The surface addressed here poses a mixed chemical problem. The target presents a greasy strip along its helices, but acidic and basic side chains crowd its edges, and a loop beside it offers exposed backbone. A binder must therefore bury nonpolar side chains while placing charges of the correct sign around them. The target was a HEPN domain-containing protein from Acinetobacter, and the binder was a 66-residue miniprotein that met it with two helices. Structures and outcomes alike were computed: every statement about binding is a structure model's reasonable guess, and nothing was measured.

Target sequence: MDVQDFYTVAKNLHDANTEKDEAINRTVVGRAYYAVYLATRDWIDQRFSTEIEEAEGNSHEKYTNCLSVLQRKHMDLALSRFSRELKTLKAQRHFADYNVDKNDQQTHISTQAALLQGKKLLDDLDILKQKYP

Starting binder sequence: SREEKIRSEMELVIQDVVDHRAKLFKQHAKKNGGKVSKEEEEAGRKKVYKIRKMKGKPVIEEELKQ

Here is the predicted structure of the unmutated complex.
């Protein structure tokens, strides 16, 4: 199962959401982020193994910390943009997982936005892989 | 197999939906003084998702229970 399969499963769940179920919306956001996280993890582990071993934090935090170091080290706008947008999607996932006490008028979770952001991040990652072979 | 791994991921995703629904149910109960109507509880329980083959590929489908 490759990274695109994880993204495709998230999109499949979105497409099955005919009644705009909030539980489905929250799940889709989380799985869109997870697909991008796995792709980023695979790249960082393979290309920047020394930097990730030295990065602070654990699990997801370790990879976002590593990206923050890398974007400053290389002074690369594409890395900076990728790191910022990944953190934004991660924050959307965190909101979807834990912000359950908002009233109905303030709960705005967009699966379409999360899927579009996820797709863009996966595409940008492919470009970054070519830039840092 | 790759299809088997995709089906396993779909099962985890369906379980995530169930878990999110449980969290939302608890929040709605807190807002309503700790009570949830029987209609709301039953509506949440009747949504069922299954994995089907469509054009040789697994997909998630929502079923409406009677």
């Amino acid at each position: 199962m490759d990274v695109q399969d994880f993204y495709t499963v998230a999109k499949n769940l979105h497409d099955a959401n005919t009644e705009k179920d909030e539980a489905i919306n929250r799940t889709v956001v989380g799985r869109a982020y997870y697909a991008v996280y796995l792709a980023t993890r695979d790249w960082i582990d393979q290309r920047f193994s020394t930097e990730i071993e030295e990065a602070e934090g654990n699990s997801h935090e370790k990879y976002t910390n590593c990206l923050s170091v890398l974007q400053r080290k290389h002074m690369d706008l594409a890395l900076s943009r990728f790191s910022r947008e990944l953190k934004t999607l991660k924050a959307q996932r965190h909101f979807a997982d834990y912000n359950v006490d908002k009233n109905d008028q303030q709960t705005h979770i967009s699966t379409q936005a999360a899927l579009l952001q996820g797709k863009k991040l996966l595409d940008d990652l492919d470009i970054l892989k070519q830039k840092y072979p | 197999s790759r299809e088997e791994k995709i089906r396993s991921e779909m099962e985890l995703v369906i379980q995530d939906v169930v878990d999110h629904r449980a969290k939302l149910f608890k929040q709605h109960a807190k807002k309503n003084g700790g009570k949830v109507s029987k209609e709301e509880e039953e509506a949440g329980r009747k949504k069922v998702y299954k994995i089907r083959k469509m054009k040789g590929k697994p997909v998630i489908e929502e079923e409406l229970k009677q």

In the starting model, binder helix 1 carried most of the interface. Its I6, M10, V13 and V17 lay against the nonpolar strip, which includes target V9, L13 and I24. Around them, binder R2 paired with target D5, E9 and D16 with target R31, and R21 with target D21. Farther along, K23, L24 and Q27 reached target residues E22, A23, D97, V100 and D101. Helix 2 added K47, near target E19 and D21, and I60, against target L13. This design was the first template, and each step was compared with the template then in force.

The first step was the substitution Q27K, and the variant was predicted to bind the target worse than the template. Q27, on helix 1, had rested on target V100 and D101 and hydrogen-bonded to the D101 backbone. The model gave no dependable placement for K27, so the contacts could not explain the result. The template was kept.

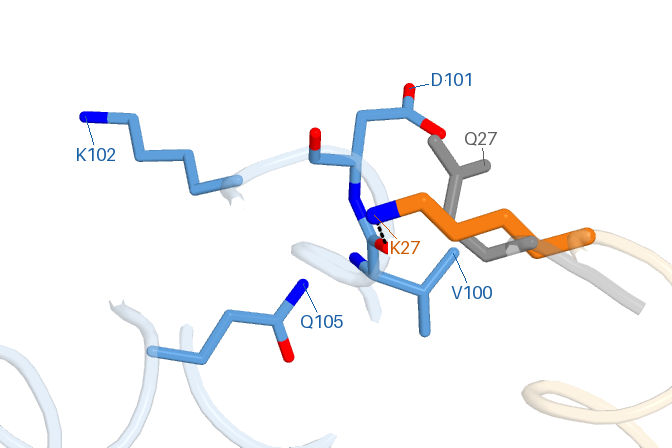
Close-up of Q27K, with the old side chain in gray, the new one in orange and target residues V100, D101, K102 and Q105 in blue. These views use one predicted model apiece and draw its polar contacts as dashes; only those that persist from model to model count as bonds in the text.

The next step was R2Q, near the start of helix 1. Carrying it, the complex was predicted to be less stable than the template. R2 had formed a salt bridge with target D5. Glutamine has no charge with which to replace that pairing, which probably contributed, although the variant's own pose was too uncertain to confirm it. R2 stayed.

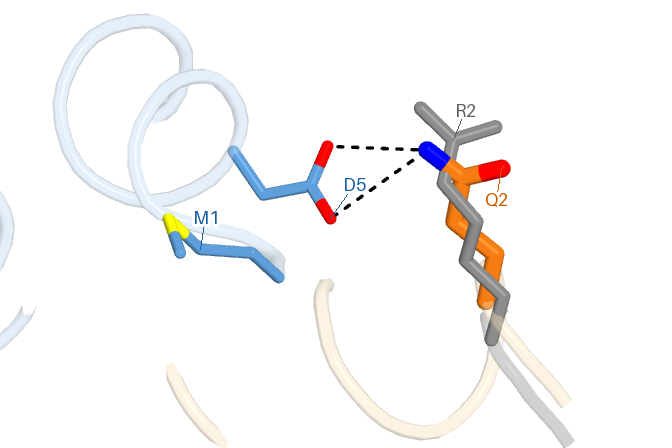
Close-up of R2Q beside target residues M1 and D5.

I6L and V17T were then made together on helix 1. The model suggested that the pair hindered recognition of the target. I6 had packed against target M1 and D5; V17 had covered L13, A23, I24 and T27, with its backbone hydrogen-bonded to T27. Threonine is more polar than valine and may have suited that largely nonpolar patch less well. Without a reliable pose, the loss could not be divided between the two substitutions, and neither was carried forward.

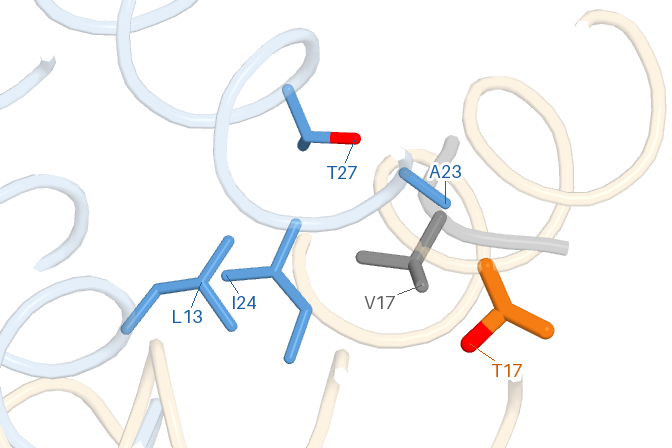
Close-up of V17T, laid onto the earlier design's pose, with target residues L13, A23, I24 and T27.

With E9Q and L24I, both on helix 1, predicted binding got worse. E9 had joined a salt bridge to target R31 with packing on M1, F6 and V9, while L24 had packed on E22 and A23. Glutamine keeps much of glutamate's size but loses its charge, a likely cost opposite an arginine. The new contacts were not resolved, however, and the share due to L24I remained unknown. The template did not change.

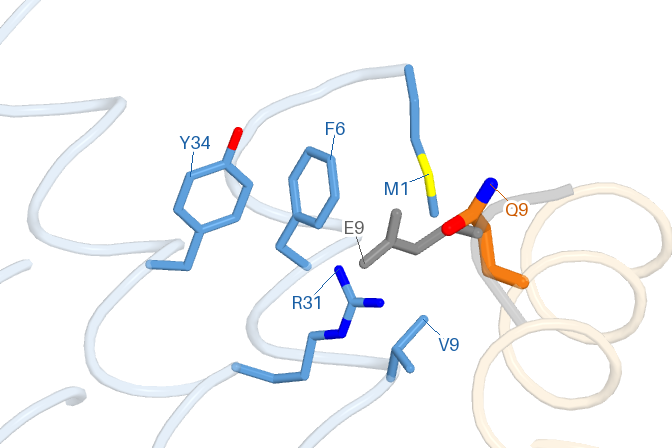
Close-up of E9Q with target residues M1, F6, V9, R31 and Y34.

Q27R on helix 1 was combined with E63V on helix 2, and this variant was predicted to be stabilizing for binding. Q27 had touched target V100 and D101; R27 kept both, moved its side-chain hydrogen bond to the V100 backbone and added a salt bridge with E22, despite lying close to the like-charged R26. Residue 63 had no steady target contact before or after. The E22 pairing may have helped, but positive charge alone was not a sufficient explanation, since K27 had fared worse. The two substitutions were not separated, and together they formed the new template.

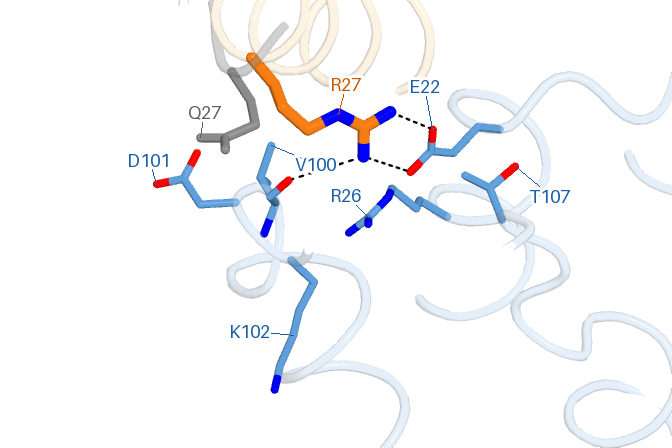
Close-up of Q27R with target residues E22, R26, V100, D101, K102 and T107.

K5L, on helix 1, was tested next and was predicted to score level with the template. K5 had packed on target M1, and L5 did the same. Because M1 is nonpolar, either the aliphatic part of lysine or a leucine could plausibly serve there. With no gain to justify a change, K5 was retained.

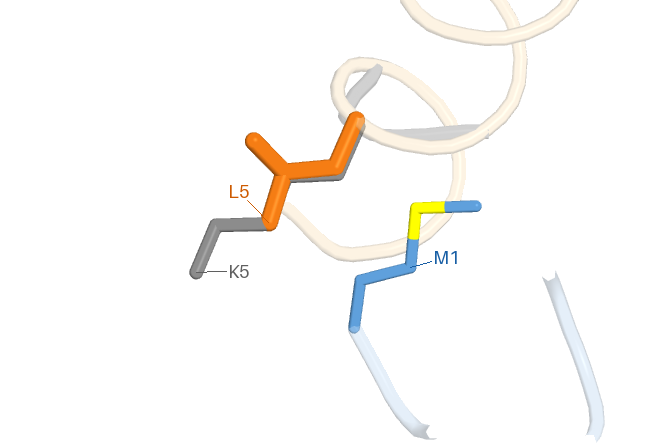
Close-up of K5L beside target residue M1.

V13A on helix 1 and I60L on helix 2 formed the following step, and the variant was predicted to bind the target worse. V13 had packed on target V9 and R31; the smaller A13 kept only R31. I60 had packed on L13, and L60 also reached A16. The lost side-chain bulk at position 13 may have mattered, but contacts made by K5, I6 and R21 were lost as well, and the pair was not resolved. The template stood.

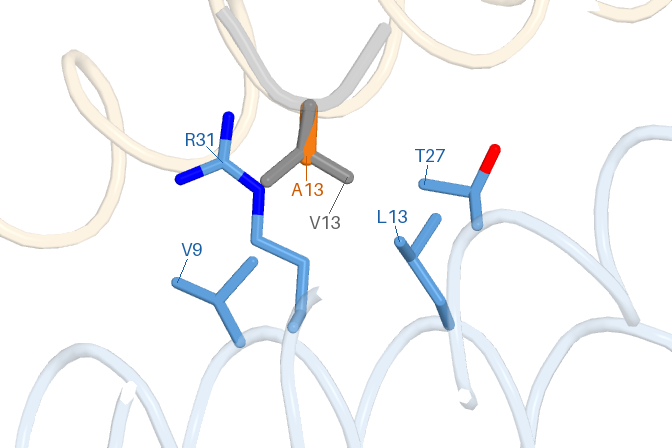
Close-up of V13A with target residues V9, L13, T27 and R31.

R27L then altered the arginine introduced earlier on helix 1. The complex was predicted to be less stable than the template. R27 had bridged to target E22, hydrogen-bonded to the V100 backbone and packed on V100 and D101; L27 kept only the V100 packing. Leucine cannot form a salt bridge or a side-chain hydrogen bond, which probably explains much of the decline. R27 remained.

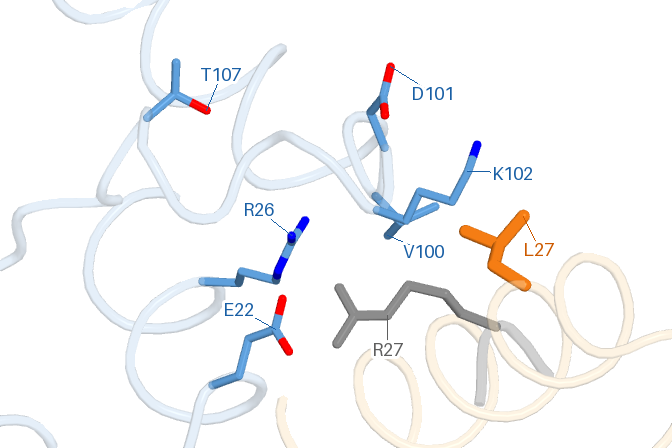
Close-up of R27L with target residues E22, R26, V100, D101, K102 and T107.

H20Y and K31R, both on helix 1, came next, and the model suggested that together they hindered recognition of the target. H20 had packed on target A23, R26 and T27. Y20 kept the first two, lost T27, and gained packing on D97 plus hydrogen bonds to D97 and to the A96 backbone. K31 had only grazed N103, and R31 of the binder only grazed D101. These contacts did not account for the poorer prediction, since the tyrosine appeared well engaged. Neither substitution was adopted.

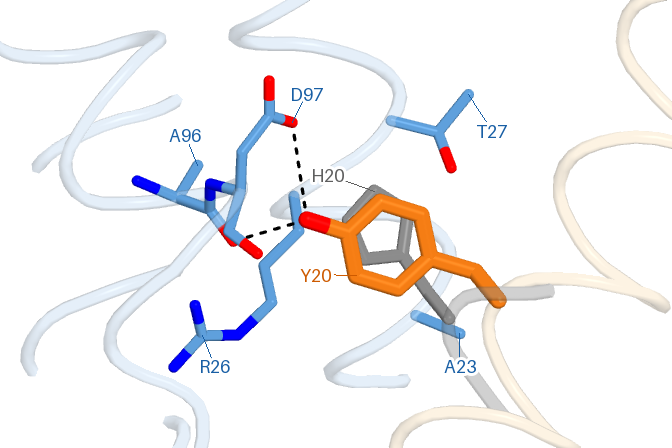
Close-up of H20Y with target residues A23, R26, T27, A96 and D97.

With H20E and K23H on helix 1, predicted binding again got worse. E20 gained a salt bridge with target R26 and still packed on A23 and R26, but it no longer covered T27. K23 had hydrogen-bonded to the D97 backbone and packed on V100; H23 held no steady contact. The shorter histidine may have failed to replace lysine's reach, although the two effects could not be separated. The template kept H20 and K23.

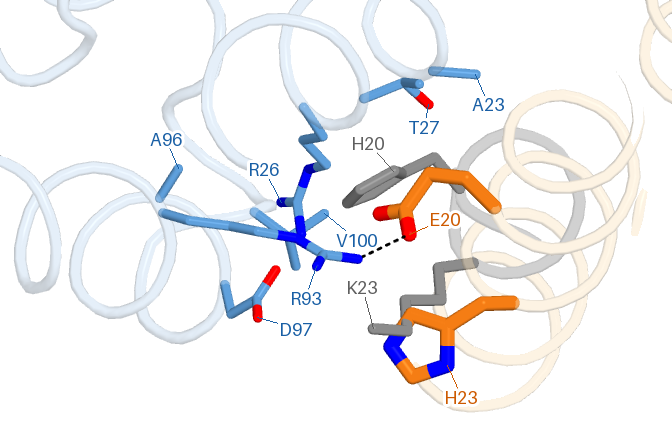
Close-up of H20E and K23H with target residues A23, R26, T27, R93, A96, D97 and V100.

V13T was paired with K23R, again on helix 1, and the variant was predicted to be destabilizing for binding. V13 had packed on target V9 and R31; T13 packed on V9 and L13 and hydrogen-bonded to R31. K23 had held the D97 backbone and V100, whereas R23 only grazed D97. Retaining positive charge at position 23 evidently did not preserve its contacts, a possible reason for the loss, but the part played by V13T was unclear. Both original residues stayed.

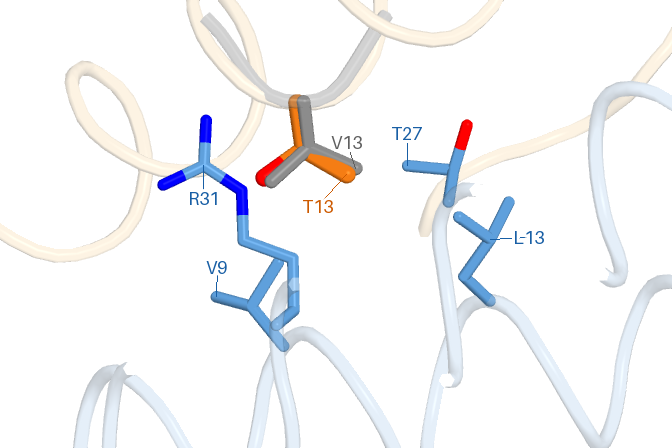
Close-up of V13T with target residues V9, L13, T27 and R31.

R2Q returned, this time with I60L on helix 2, and the variant was predicted to score below the template. R2 had bridged to target D5, while Q2 merely grazed M1 and D5. L60 packed on L13 just as I60 had. The lost charge pairing was again a plausible reason, in line with the earlier test of R2Q alone, while any separate effect of I60L stayed hidden. The template was unchanged.

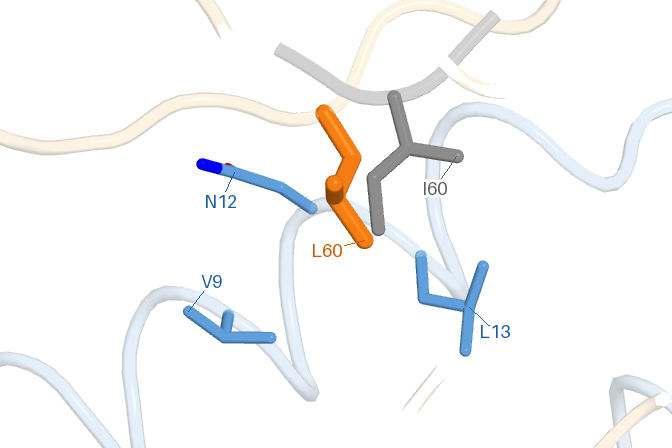
Close-up of I60L with target residues V9, N12 and L13.

M10H, on helix 1, was predicted to make the binder bind the target worse. M10 had packed on target V9, and H10 made no steady contact. Histidine is more polar than methionine and was probably a poorer partner for a valine. Nearby contacts from K5, I6 and E9 were also lost. M10 was kept.

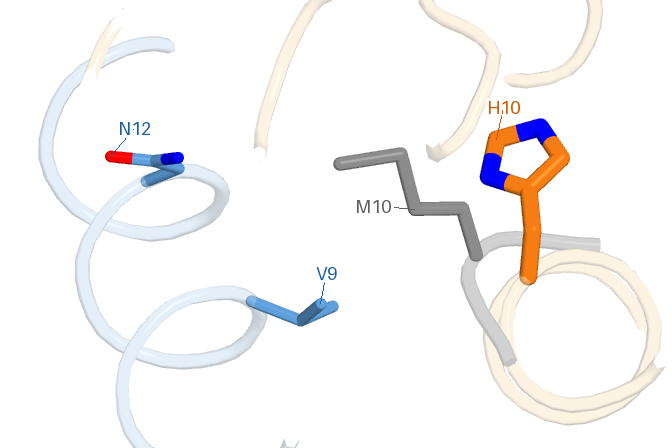
Close-up of M10H with target residues V9 and N12.

V17I revisited the middle of helix 1. Carrying it, the complex was predicted to be more stable than the template. V17 had packed on target I24 and T27; I17 held both, added L13, and hydrogen-bonded to T27 through its backbone. Isoleucine's extra bulk probably filled the nonpolar patch better, even though I6, E9 and V13 each gave up a contact. I17 entered the template.

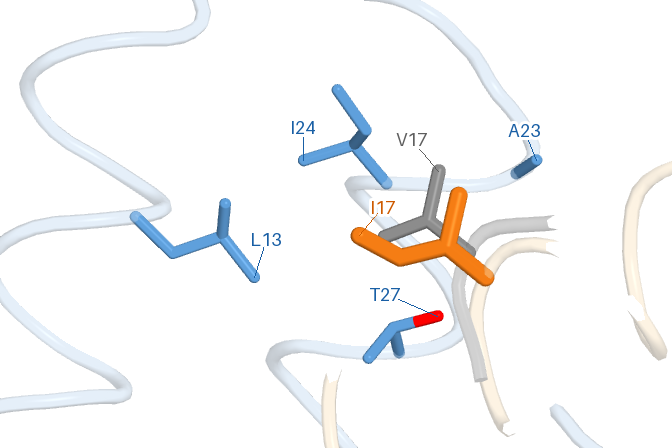
Close-up of V17I with target residues L13, A23, I24 and T27.

E42A, on helix 2, was predicted not to affect recognition of the target. Neither E42 nor A42 had a steady target contact, so the small difference was unsurprising. R27 gained packing on target N103, without visible benefit. The template kept E42.

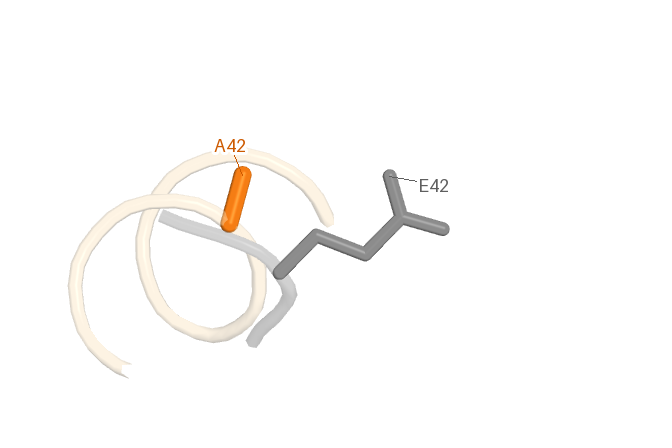
Close-up of E42A, where no target residue is close enough to be drawn.

I17Y and R21L were then combined on helix 1, and predicted binding got far worse. I17 had packed on target L13, I24 and T27, with its backbone bonded to T27; R21 had paired with D21 and packed on A23. Tyrosine may have been too large for the space isoleucine occupied, while leucine could not keep the charge pairing. With no dependable pose, the large loss could not be assigned to either change. Both were discarded.

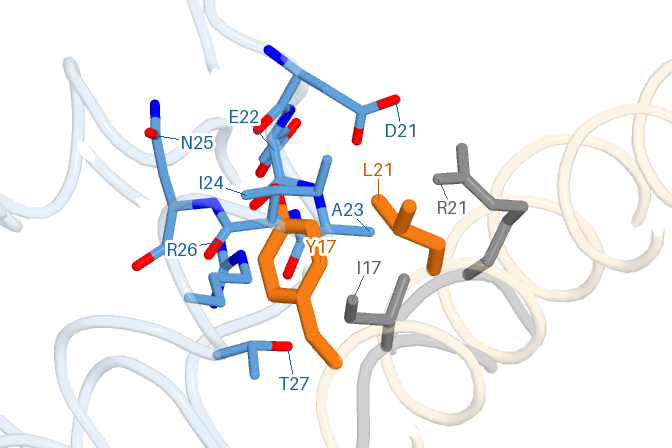
Close-up of I17Y and R21L, laid onto the earlier design's pose, with target residues D21, E22, A23, I24, N25, R26 and T27.

L12P, within helix 1, was predicted to be destabilizing for binding. L12 had only grazed target R31, and P12 did likewise, so the direct contact was not the issue. Proline is poorly tolerated inside helices, and the binder did shift in the model: R2 lost its salt bridge with D5, and I6 and E9 lost packing. L12 stayed.

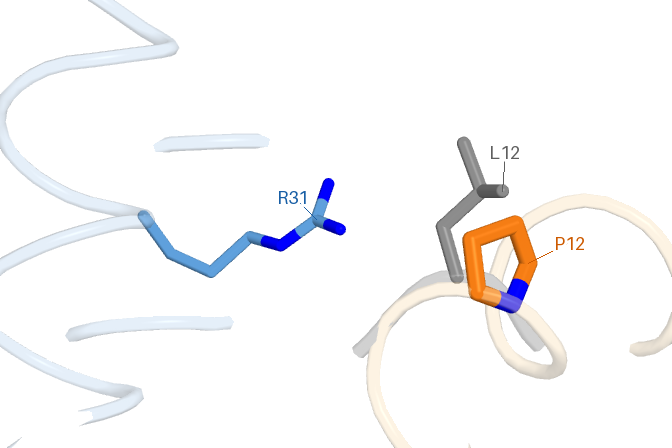
Close-up of L12P beside target residue R31.

On helix 2, M54E was joined with V59I, and the variant was predicted to score far above the template. V59 had made no steady contact in the template; I59 packed on target V9, N12 and L13. Residue 54 touched nothing steadily in either form. Nearby, I51 gained packing on I24, and K55 gained packing on A16 and a salt bridge with E19. I59's larger nonpolar side chain probably helped, but the pair was never separated. Both substitutions joined the template.

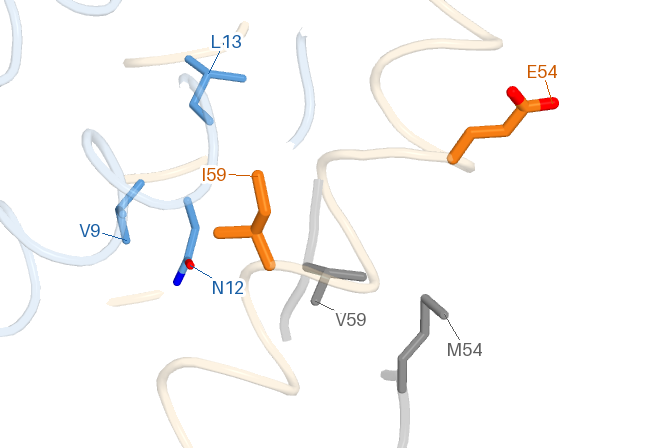
Close-up of V59I and M54E with target residues V9, N12 and L13.

L12M and N32Y, both on helix 1, followed, and the variant was predicted to bind the target equally well. M12 grazed target R31 as L12 had, and neither N32 nor Y32 made steady contact. Such peripheral changes gave little reason to expect a difference. The template was retained.

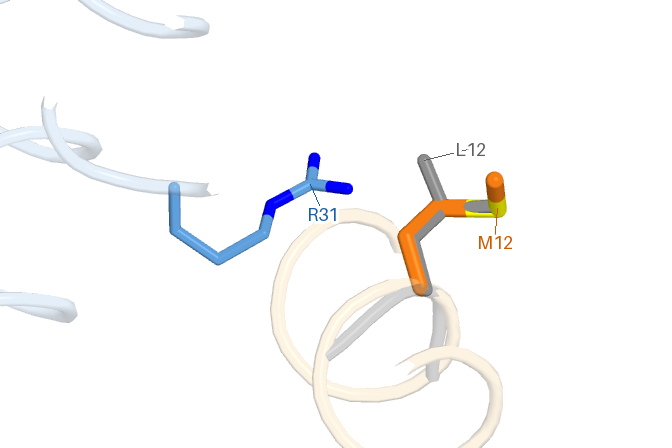
Close-up of L12M beside target residue R31.

The overall best design was therefore the template carrying Q27R, E63V, V17I, M54E and V59I, predicted to be far better than the start.

Final binder sequence: SREEKIRSEMELVIQDIVDHRAKLFKRHAKKNGGKVSKEEEEAGRKKVYKIRKEKGKPIIEEVLKQ

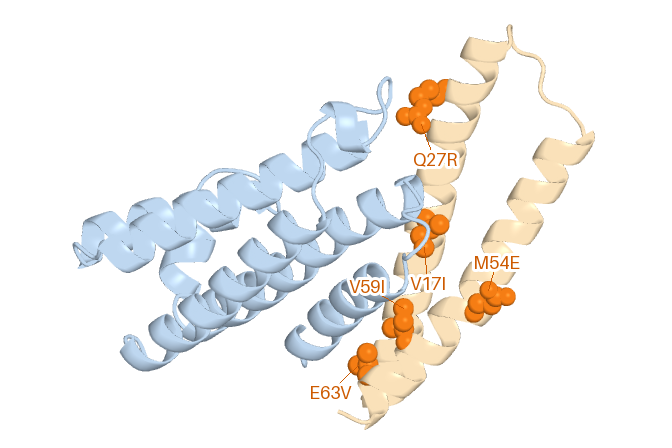
The whole final complex, with the target in pale blue, the binder in pale orange and the side chains that differ from the start as orange spheres.

The predictions favored a binder that covers the target's nonpolar strip from both helices. At position 17, isoleucine was preferred to valine, while threonine and tyrosine appeared only in losing pairs. On helix 2, I59 covered target V9, N12 and L13, with I51 on I24 beside it; the gain there was shared with M54E. V63 also packed on target D5, T8 and V9 in the final model, though its own contribution was never isolated. At position 10, methionine was favored over histidine.

Around that strip, charges needed to match. R2 opposite target D5 was supported by the loss seen with R2Q alone. E9 opposite R31 and R21 opposite D21 fit the same rule, but were tested only in pairs. Position 27 favored arginine, which reached E22 and the loop backbone; lysine and leucine there were each predicted to be worse than the templates they replaced. K23, on the D97 backbone and V100, also seemed worth keeping, although its replacements always had company.

The predictions advised against proline within helix 1, and against assuming that an added hydrogen bond or salt bridge must help: H20Y and H20E gained such contacts in variants that still lost. Positions 5, 12 and 42 tolerated the conservative or remote changes K5L, L12M and E42A, and so offered little leverage.